# Fitting a nanobody to a mixed polar and hydrophobic site on an aldolase

A surface that mixes histidines and charged side chains with hydrophobic ones poses an awkward problem. A binder has to cover the nonpolar parts while giving each polar group it buries a substitute for water. Such is this largely helical site on 2,4-dihydroxyhept-2-ene-1,7-dioic acid aldolase from Alphaproteobacteria.

Target sequence: MNRLITRGAVTTPTASRYLTQLCKHFAHKIPVEYGANSGRADFPGGSCHFDADDATLSLRLEADSEQSLQHIKAVVEDHLVRFGWRESLNITWESR

Starting nanobody (VHH, 118 residues): EVQLVESGGGLVQPGGSLRLSCAASGFTLSDYYMSWVRQAPGKGLEWIGRIYWKGTTIYNPSLKSLVTISRDNSKNTLYLQMNSLRAEDTATYYCARDGELDPDFDYWGQGTTVTVSS

A model of the two together, with the target as the first chain:
């Protein structure tokens, strides 16, 4: 099965904080490595790479199937929206 | 205590439609990922699909055109709509509470049996 890749972005002045919150939460259940401005979480069937700068949280998803890709997207969206409840966060995903 | 009770199974003719229900108690449905799974006689388990916290649904690609998962949070009830049923859709259908990051079904219903036969 070929690797599938998609990219997403969230405009926020607190991207590094969200990156840390996501990675800390995911590390309870799955392998995660992260620092202040970059991270990687290894999901069943794929991975999510996080990159934060002063204005943007960038996401790069890799997966071994469309099902796994959509799963990782749904999980990351669910958690980011809950962590950013005080903001109206919107993730913009690339078309495939 | 956590309970999941499936209902709505029965005998249906090929080409027919059926809606299964899964009543949840002891937890709030929308706080968990939920899956439908089925098991045909003499076969292994087959995952049908999952509904996520915000209502996003993801399906087994083989079944995507035949099924729709929905829920009614006010009734704490999960649904599986099945259309254009075939003999190979004969199975016991289960709802299961699913893992947040890894698939991990920690609570299951007892199942409801669907038989597709003329």
């Amino acid at each position: 099965m070929n690797r599938l890749i998609t990219r997403g972005a969230v405009t926020t002045p607190t991207a590094s904080r969200y990156l840390t919150q996501l990675c800390k939460h995911f590390a309870h259940k799955i392998p995660v490595e992260y620092g202040a401005n970059s991270g990687r979480a290894d999901f069943p069937g794929g991975s999510c790479h996080f990159d934060a700068d002063d204005a943007t949280l960038s996401l790069r998803l890799e997966a071994d199937s469309e099902q796994s890709l959509q799963h990782i997207k749904a999980v990351v969206e669910d958690h980011l929206v809950r962590f950013g409840w005080r903001e109206s966060l919107n993730i913009t995903w690339e078309s495939r | 205590e956590v309970q999941l009770v499936e209902s709505g199974g029965g005998l249906v003719q090929p080409g027919g439609s059926l809606r299964l229900s899964c009543a949840a108690s002891g937890f709030t449905l929308s706080d968990y990922y939920m899956s439908w799974v089925r098991q045909a006689p003499g076969k292994g388990l087959e995952w049908i699909g999952r509904i996520y916290w915000k209502g996003t649904t993801i399906y087994n690609p083989s079944l995507k055109s035949l099924v729709t998962i929905s829920r009614d949070n006010s009734k704490n009830t999960l649904y599986l709509q099945m259309n254009s049923l075939r003999a190979e859709d004969t199975a016991t259908y289960y709802c299961a509470r699913d893992g947040e990051l890894d698939p991990d079904f920690d609570y299951w219903g007892q199942g409801t049996t669907v038989t597709v036969s003329s």

All structures and changes in binding here are predictions, not measurements. Residues are numbered sequentially along each chain, without an antibody numbering scheme. Each mutant is built on and compared with the working design, the best so far, which is initially the starting nanobody.

## 1. W53->Y

The binder's W53, in CDR2, lies against target D78, H79 and R82, with a backbone hydrogen bond to D78. In terms of predicted binding, W53->Y is a large step backward. The mutant has no reliable placement on the target, which suggests that a single ring cannot replace the broad indole.

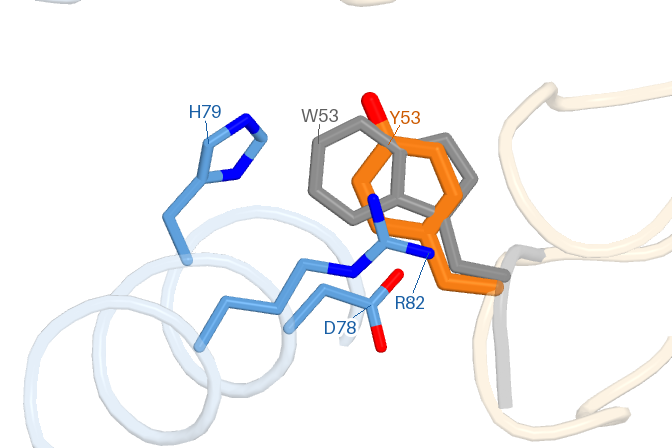
W53->Y, with the old side chain gray, the new one orange, and target D78, H79 and R82 blue. The close-ups each come from a single predicted structure, whose polar contacts are dashed; some don't hold up in repeat predictions, and the text doesn't count them.

## 2. Y33->S

In CDR1, Y33 rests on target V75 and hydrogen-bonds to D78. Swapping in serine is expected to leave a far weaker binder. No convincing complex emerges. Serine keeps a hydroxyl, but probably cannot reach the aspartate or cover the valine.

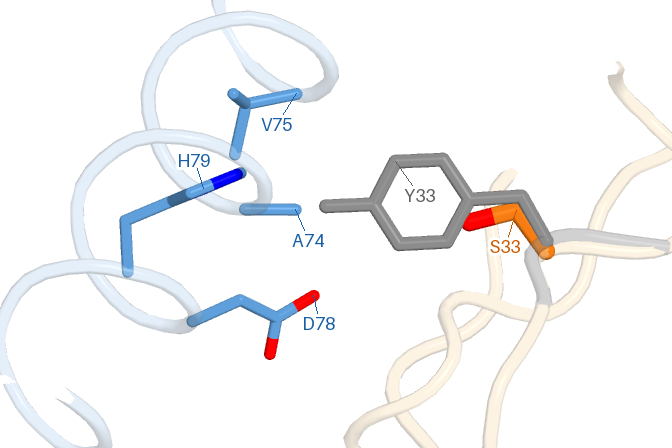
Y33->S laid onto the working design's pose, with target A74, V75, D78 and H79.

## 3. E100->P

E100, in CDR3, hydrogen-bonds to target H25 and H79 and leans against the latter. Honestly, the proline mutant looks like a large step backward in the prediction. Its position on the target is uncertain. Proline has no side-chain acceptor for the histidines and may also distort the loop.

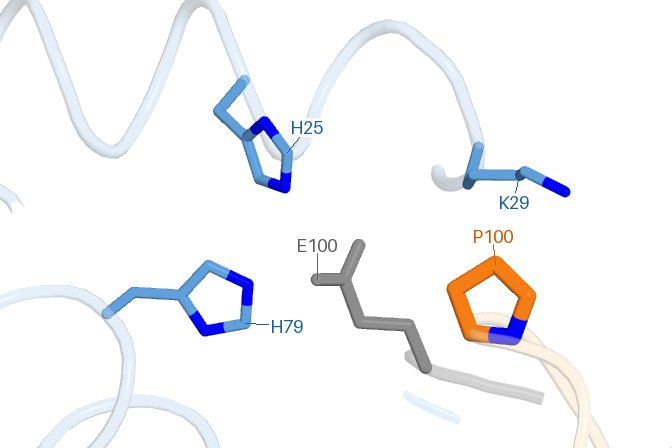
E100->P superimposed on the working design's pose, with target H25, K29 and H79.

## 4. W53->R

Arginine replaces the indole that spans target D78, H79 and R82. For modelled binding, this is a major setback. No dependable pose results. Arginine could in principle pair with D78, but it offers less flat surface and may be repelled by R82.

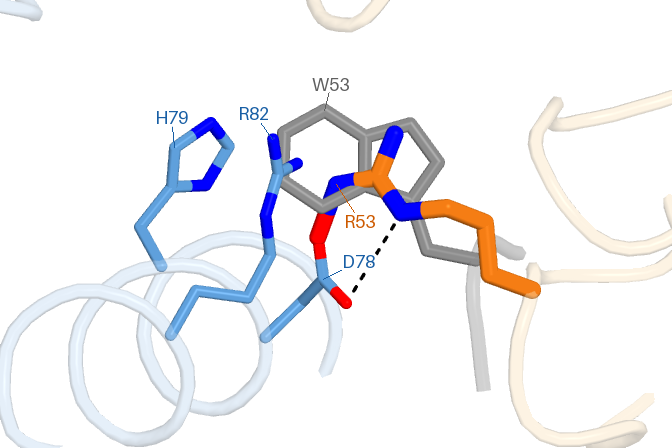
W53->R beside target D78, H79 and R82.

## 5. Y33->I + T56->F

The binder's Y33 engages target V75 and D78, whereas T56 in CDR2 only grazes target A74. Swapping in this pair is predicted to weaken binding greatly. The binding geometry is unresolved. Isoleucine cannot supply the tyrosine's hydrogen bond, though the bulky phenylalanine could share the blame.

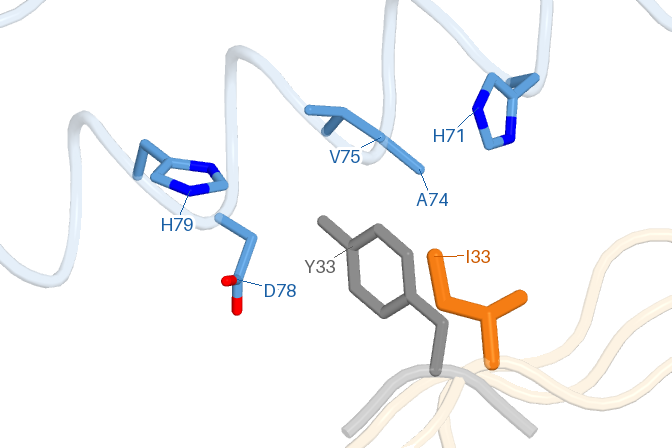
Y33->I with target H71, A74, V75, D78 and H79.

## 6. Y52->T

Y52, in CDR2, hydrogen-bonds to target H71 and lies across H71 and A74. The threonine mutant looks much worse in the calculation. It cannot be placed with confidence, and I suspect the short, branched side chain falls short of the helix that tyrosine reaches.

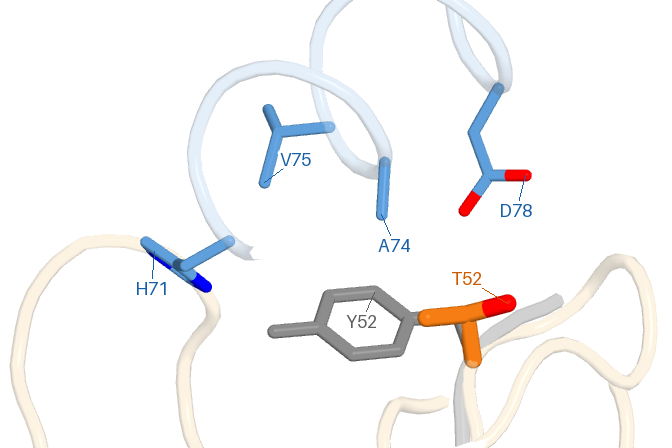
Y52->T laid onto the working design's pose, with target H71, A74, V75 and D78.

## 7. E100->S

Serine replaces the glutamate that bridges target H25 and H79. In terms of computed binding, this is a large loss. The complex is poorly defined. A small, neutral hydroxyl is presumably no substitute for a carboxylate between the histidines.

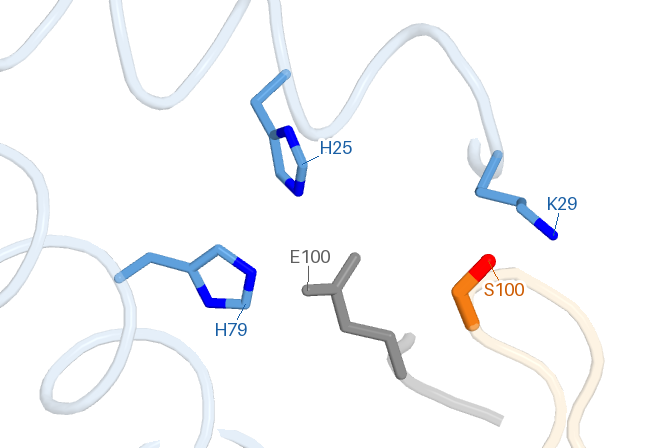
E100->S overlaid on the working design's pose, with target H25, K29 and H79.

## 8. W53->S + E100->D

Both original residues touch target H79, with the tryptophan also covering D78 and R82 and the glutamate bonding to H25. Making both swaps is expected to leave the nanobody far weaker. No trustworthy pose remains. Removing the indole is the more drastic chemical change, but this mutant cannot separate it from shortening the acid.

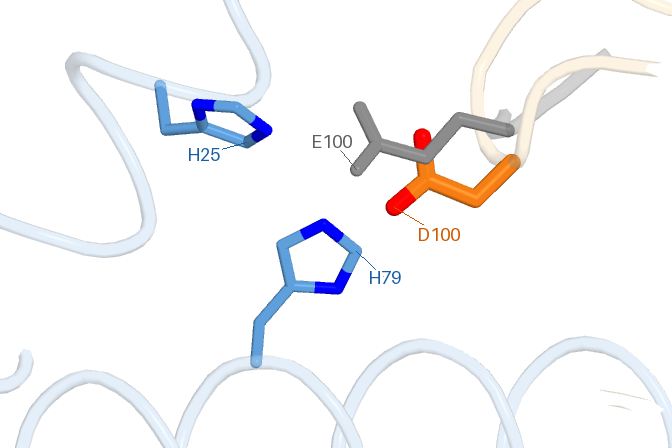
E100->D laid onto the working design's pose, with target H25 and H79.

## 9. Y33->I + Y52->M

These binder tyrosines hold the same stretch of target helix, Y33 at V75 and D78, and Y52 at H71 and A74. Frankly, the double mutant looks like a steep predicted decline. It finds no clear seat on the target. Both replacements are hydrophobic but lack the ring and hydroxyl, so nonpolar bulk alone seems insufficient.

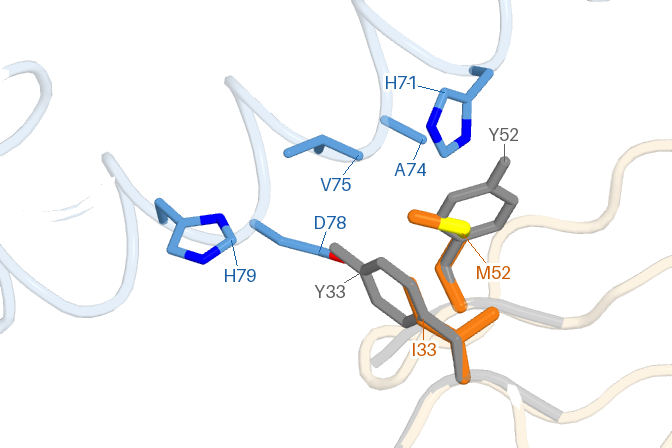
Y33->I + Y52->M on the working design's pose, with target H71, A74, V75, D78 and H79.

## 10. K54->R + L101->I

K54 in CDR2 only brushes target D78 and V81. L101 in CDR3 sits against target F26, K29 and I30, with a backbone hydrogen bond to H71. In terms of predicted binding, the pair is a large improvement, and it becomes the working design.

R54 forms a salt bridge with target E77, lies along D78 and V81, and makes a backbone hydrogen bond to D78. I101 trades target I30 for F43 and P44, keeping the other contacts. Elsewhere, binder Y33 settles against D78, and binder E100 gains a salt bridge to target K29. The flat guanidinium may suit a patch that is both acidic and nonpolar, while isoleucine's branching may fit the phenylalanines better. Neither mutation can be credited alone.

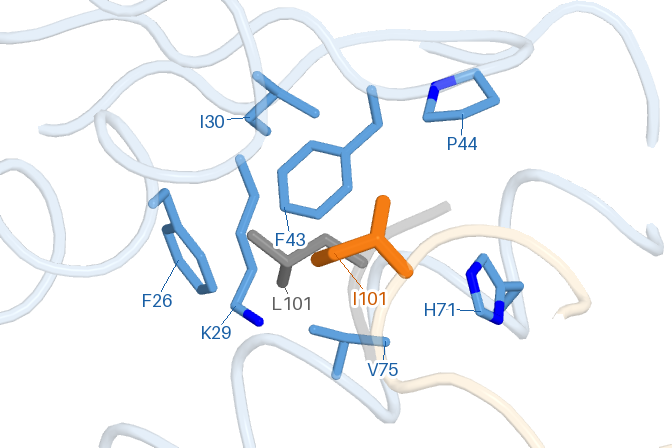
L101->I among target F26, K29, I30, F43, P44, H71 and V75.

## 11. W53->Y

Now next to R54, the binder's W53 still covers target D78, H79 and R82. Swapping in tyrosine is predicted to leave a much weaker binder. This time there is a pose to inspect: Y53 keeps the backbone hydrogen bond and the packing against D78 and R82, but loses H79. Reaching that histidine may be part of the larger ring's value.

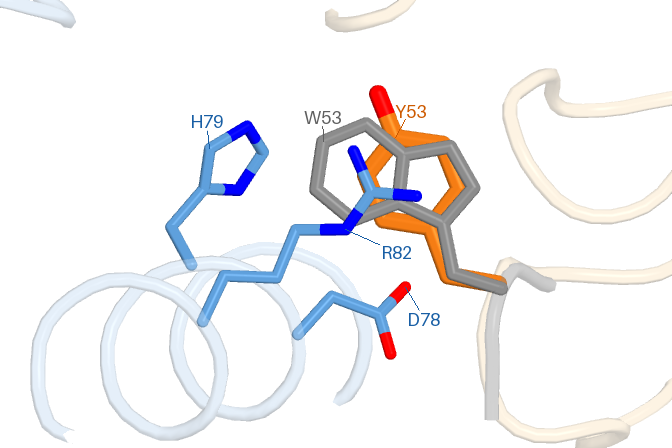
W53->Y next to target D78, H79 and R82.

## 12. W53->H

Histidine takes the tryptophan's place against target D78, H79 and R82. The mutant looks like a large step backward in modelled binding. Its placement is unreliable, consistent with imidazole being too small and polar to cover this patch.

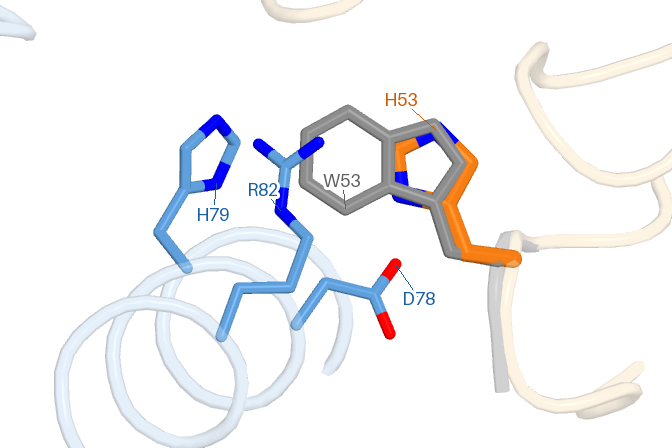
W53->H with target D78, H79 and R82.

## 13. R54->K + E100->Q

The binder's R54 engages target E77, D78 and V81, while its E100 bonds to target H25, H79 and K29. In terms of expected binding, this pair is a step backward. K54 retains the E77 salt bridge but loses D78 and V81. Q100 holds H79 but gives up H25 and K29. Reduced packing, the missing negative charge, or both could be responsible.

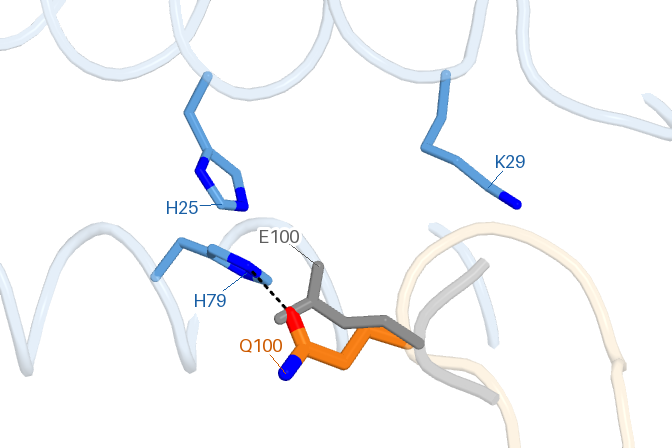
E100->Q with target H25, K29 and H79.

## 14. L29->I + I58->L

The binder's L29, in CDR1, has no persistent target contact, and I58 in CDR2 touches target Q70. Swapping in both isomers is predicted to give a stronger binder, so both are carried forward.

L58 meets target Q67 and H71 instead of Q70, and the binder's framework W47 loses its contact with Q67. I29 still makes no steady contact. Leucine's shape may fit this part of the helix better, although an indirect effect through CDR1 cannot be excluded.

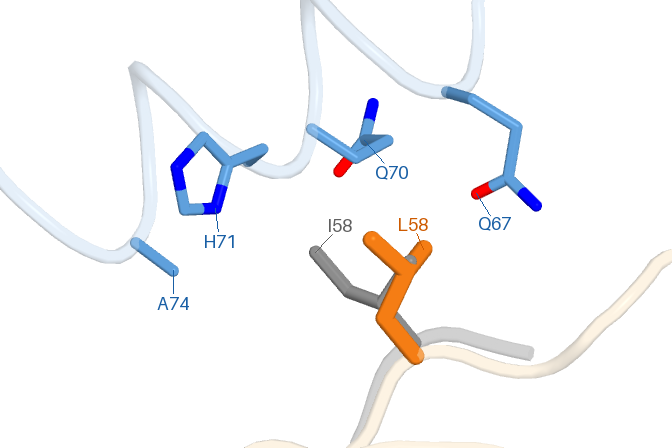
I58->L with target Q67, Q70, H71 and A74.

## 15. Y33->R

Arginine replaces the tyrosine that covers target V75 and hydrogen-bonds to D78. Honestly, this mutant looks far worse in the prediction. No well-defined complex forms. Any attraction to the aspartate apparently fails to make up for losing the tyrosine's fit.

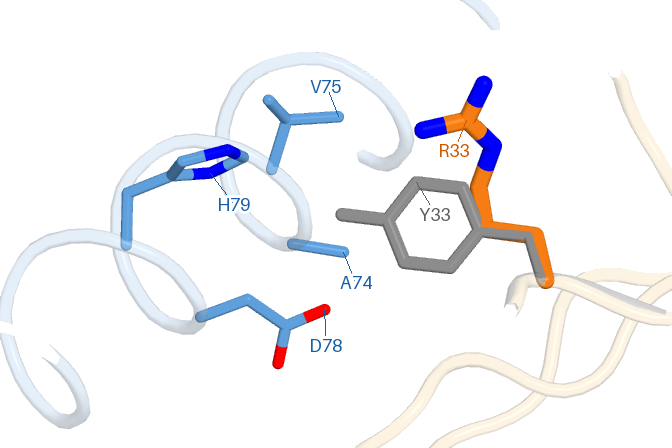
Y33->R laid onto the working design's pose, with target A74, V75, D78 and H79.

## 16. Y33->W

The same tyrosine, at target V75 and D78, becomes a larger aromatic. For computed binding, Y33->W is a large step backward.

W33 keeps both interactions and adds target H71, so its own contacts do not explain the loss. Elsewhere, binder E100 loses its hydrogen bonds to H25 and H79, gaining a backbone one to H79. Binder I101 trades target F43 for H25, and R54 adds packing against target E77. The bigger ring may shift the interface at CDR3's expense.

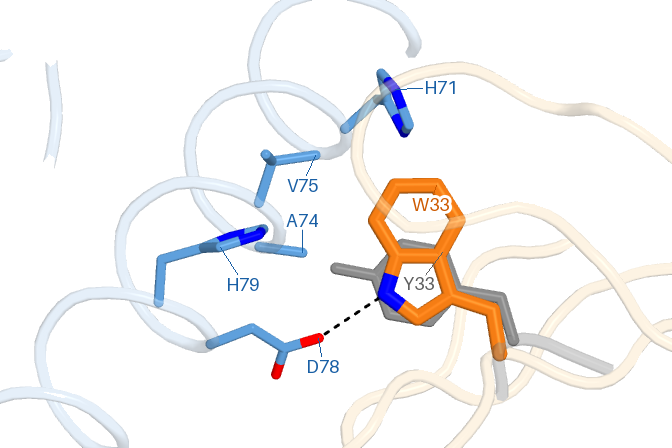
Y33->W with target H71, A74, V75, D78 and H79.

## 17. Y33->H + Y52->N

The binder's Y33 and Y52 hydrogen-bond to target D78 and H71 respectively, and cover the helix between them. Swapping in these smaller polar residues is expected to weaken binding severely. The mutant has no credible pose. Both can form hydrogen bonds, but probably lack the necessary reach and surface. Their separate effects are unknown.

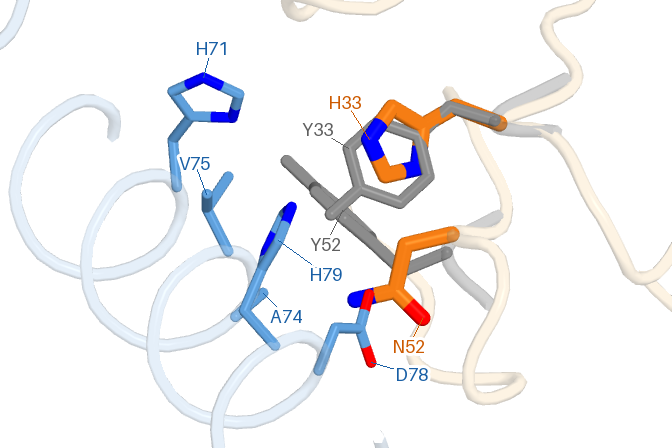
Y33->H + Y52->N on the working design's pose, with target H71, A74, V75, D78 and H79.

## 18. E100->D

The binder's E100, bonded to target H25 and H79, is shortened by a methylene. The aspartate mutant looks like an improvement in predicted binding and becomes the working design.

D100 keeps the histidine contacts, and the differences appear around it. Binder D104 gains a salt bridge to target K29, and I101 picks up target H25 and I30 while releasing P44. Binder R54 loses its backbone hydrogen bond to D78. The shorter acid plausibly seats CDR3 more snugly. This also points to W53->S as the trouble in mutant 8, although the background differs.

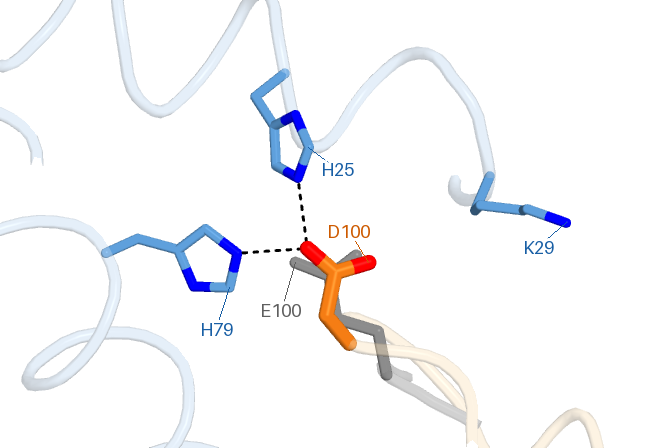
E100->D with target H25, K29 and H79.

## 19. Y52->R

Arginine replaces the tyrosine that rests on target H71 and A74 and hydrogen-bonds to H71. In terms of predicted binding, this is a large step backward. The pose is uncertain. Arginine has ample length, but a flexible cation seems a poor replacement for a rigid, neutral ring here.

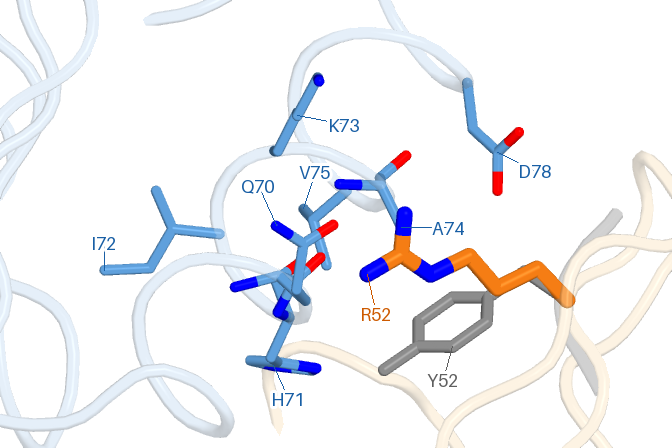
Y52->R laid onto the working design's pose, with target Q70, H71, I72, K73, A74, V75 and D78.

## What this target wants from a binder

The best of the series is mutant 18, which carries L29->I + K54->R + I58->L + E100->D + L101->I. It is predicted to bind far better than the start, with a confidently modelled interface.

Final sequence: EVQLVESGGGLVQPGGSLRLSCAASGFTISDYYMSWVRQAPGKGLEWIGRIYWRGTTLYNPSLKSLVTISRDNSKNTLYLQMNSLRAEDTATYYCARDGDIDPDFDYWGQGTTVTVSS

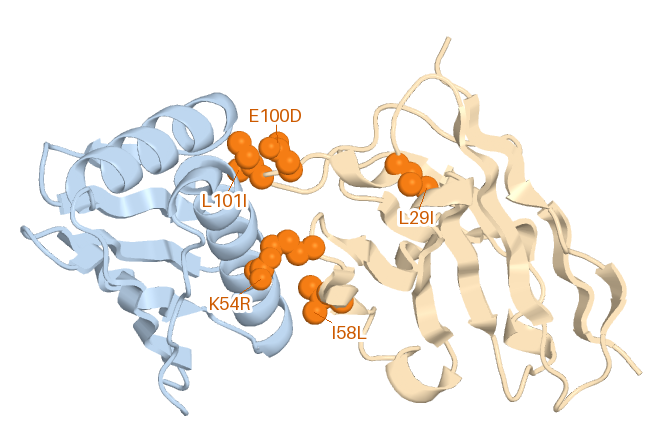
The whole final complex, with the target pale blue, the binder pale orange, and side chains that differ from the start as orange spheres.

The predictions favor an aromatic core against the target's helix from H71 to R82. That means tyrosines at binder positions 33 and 52, combining packing with hydrogen bonds to D78 and H71, and tryptophan at 53 across D78, H79 and R82. On the flanks, they favor arginine at 54 for target E77 and V81, and leucine at 58 for Q67 and H71.

In CDR3, they favor a carboxylate at 100, preferably aspartate, between target H25 and H79, and isoleucine at 101 against F26, I30 and F43. Binder D104 pairs with target K29, while D102 and framework P61 touch target P44 and Q67 respectively. The preferences at 54, 58 and 101 are less certain because they come only from paired mutations.

The predictions argue against removing the acid at 100 or replacing any of the core aromatics, even with another aromatic. They also give no support to trading a ring for arginine simply because a target aspartate lies nearby. What they favor is keeping those rings and adjusting the shape of the surrounding side chains while preserving their charge or hydrophobic character.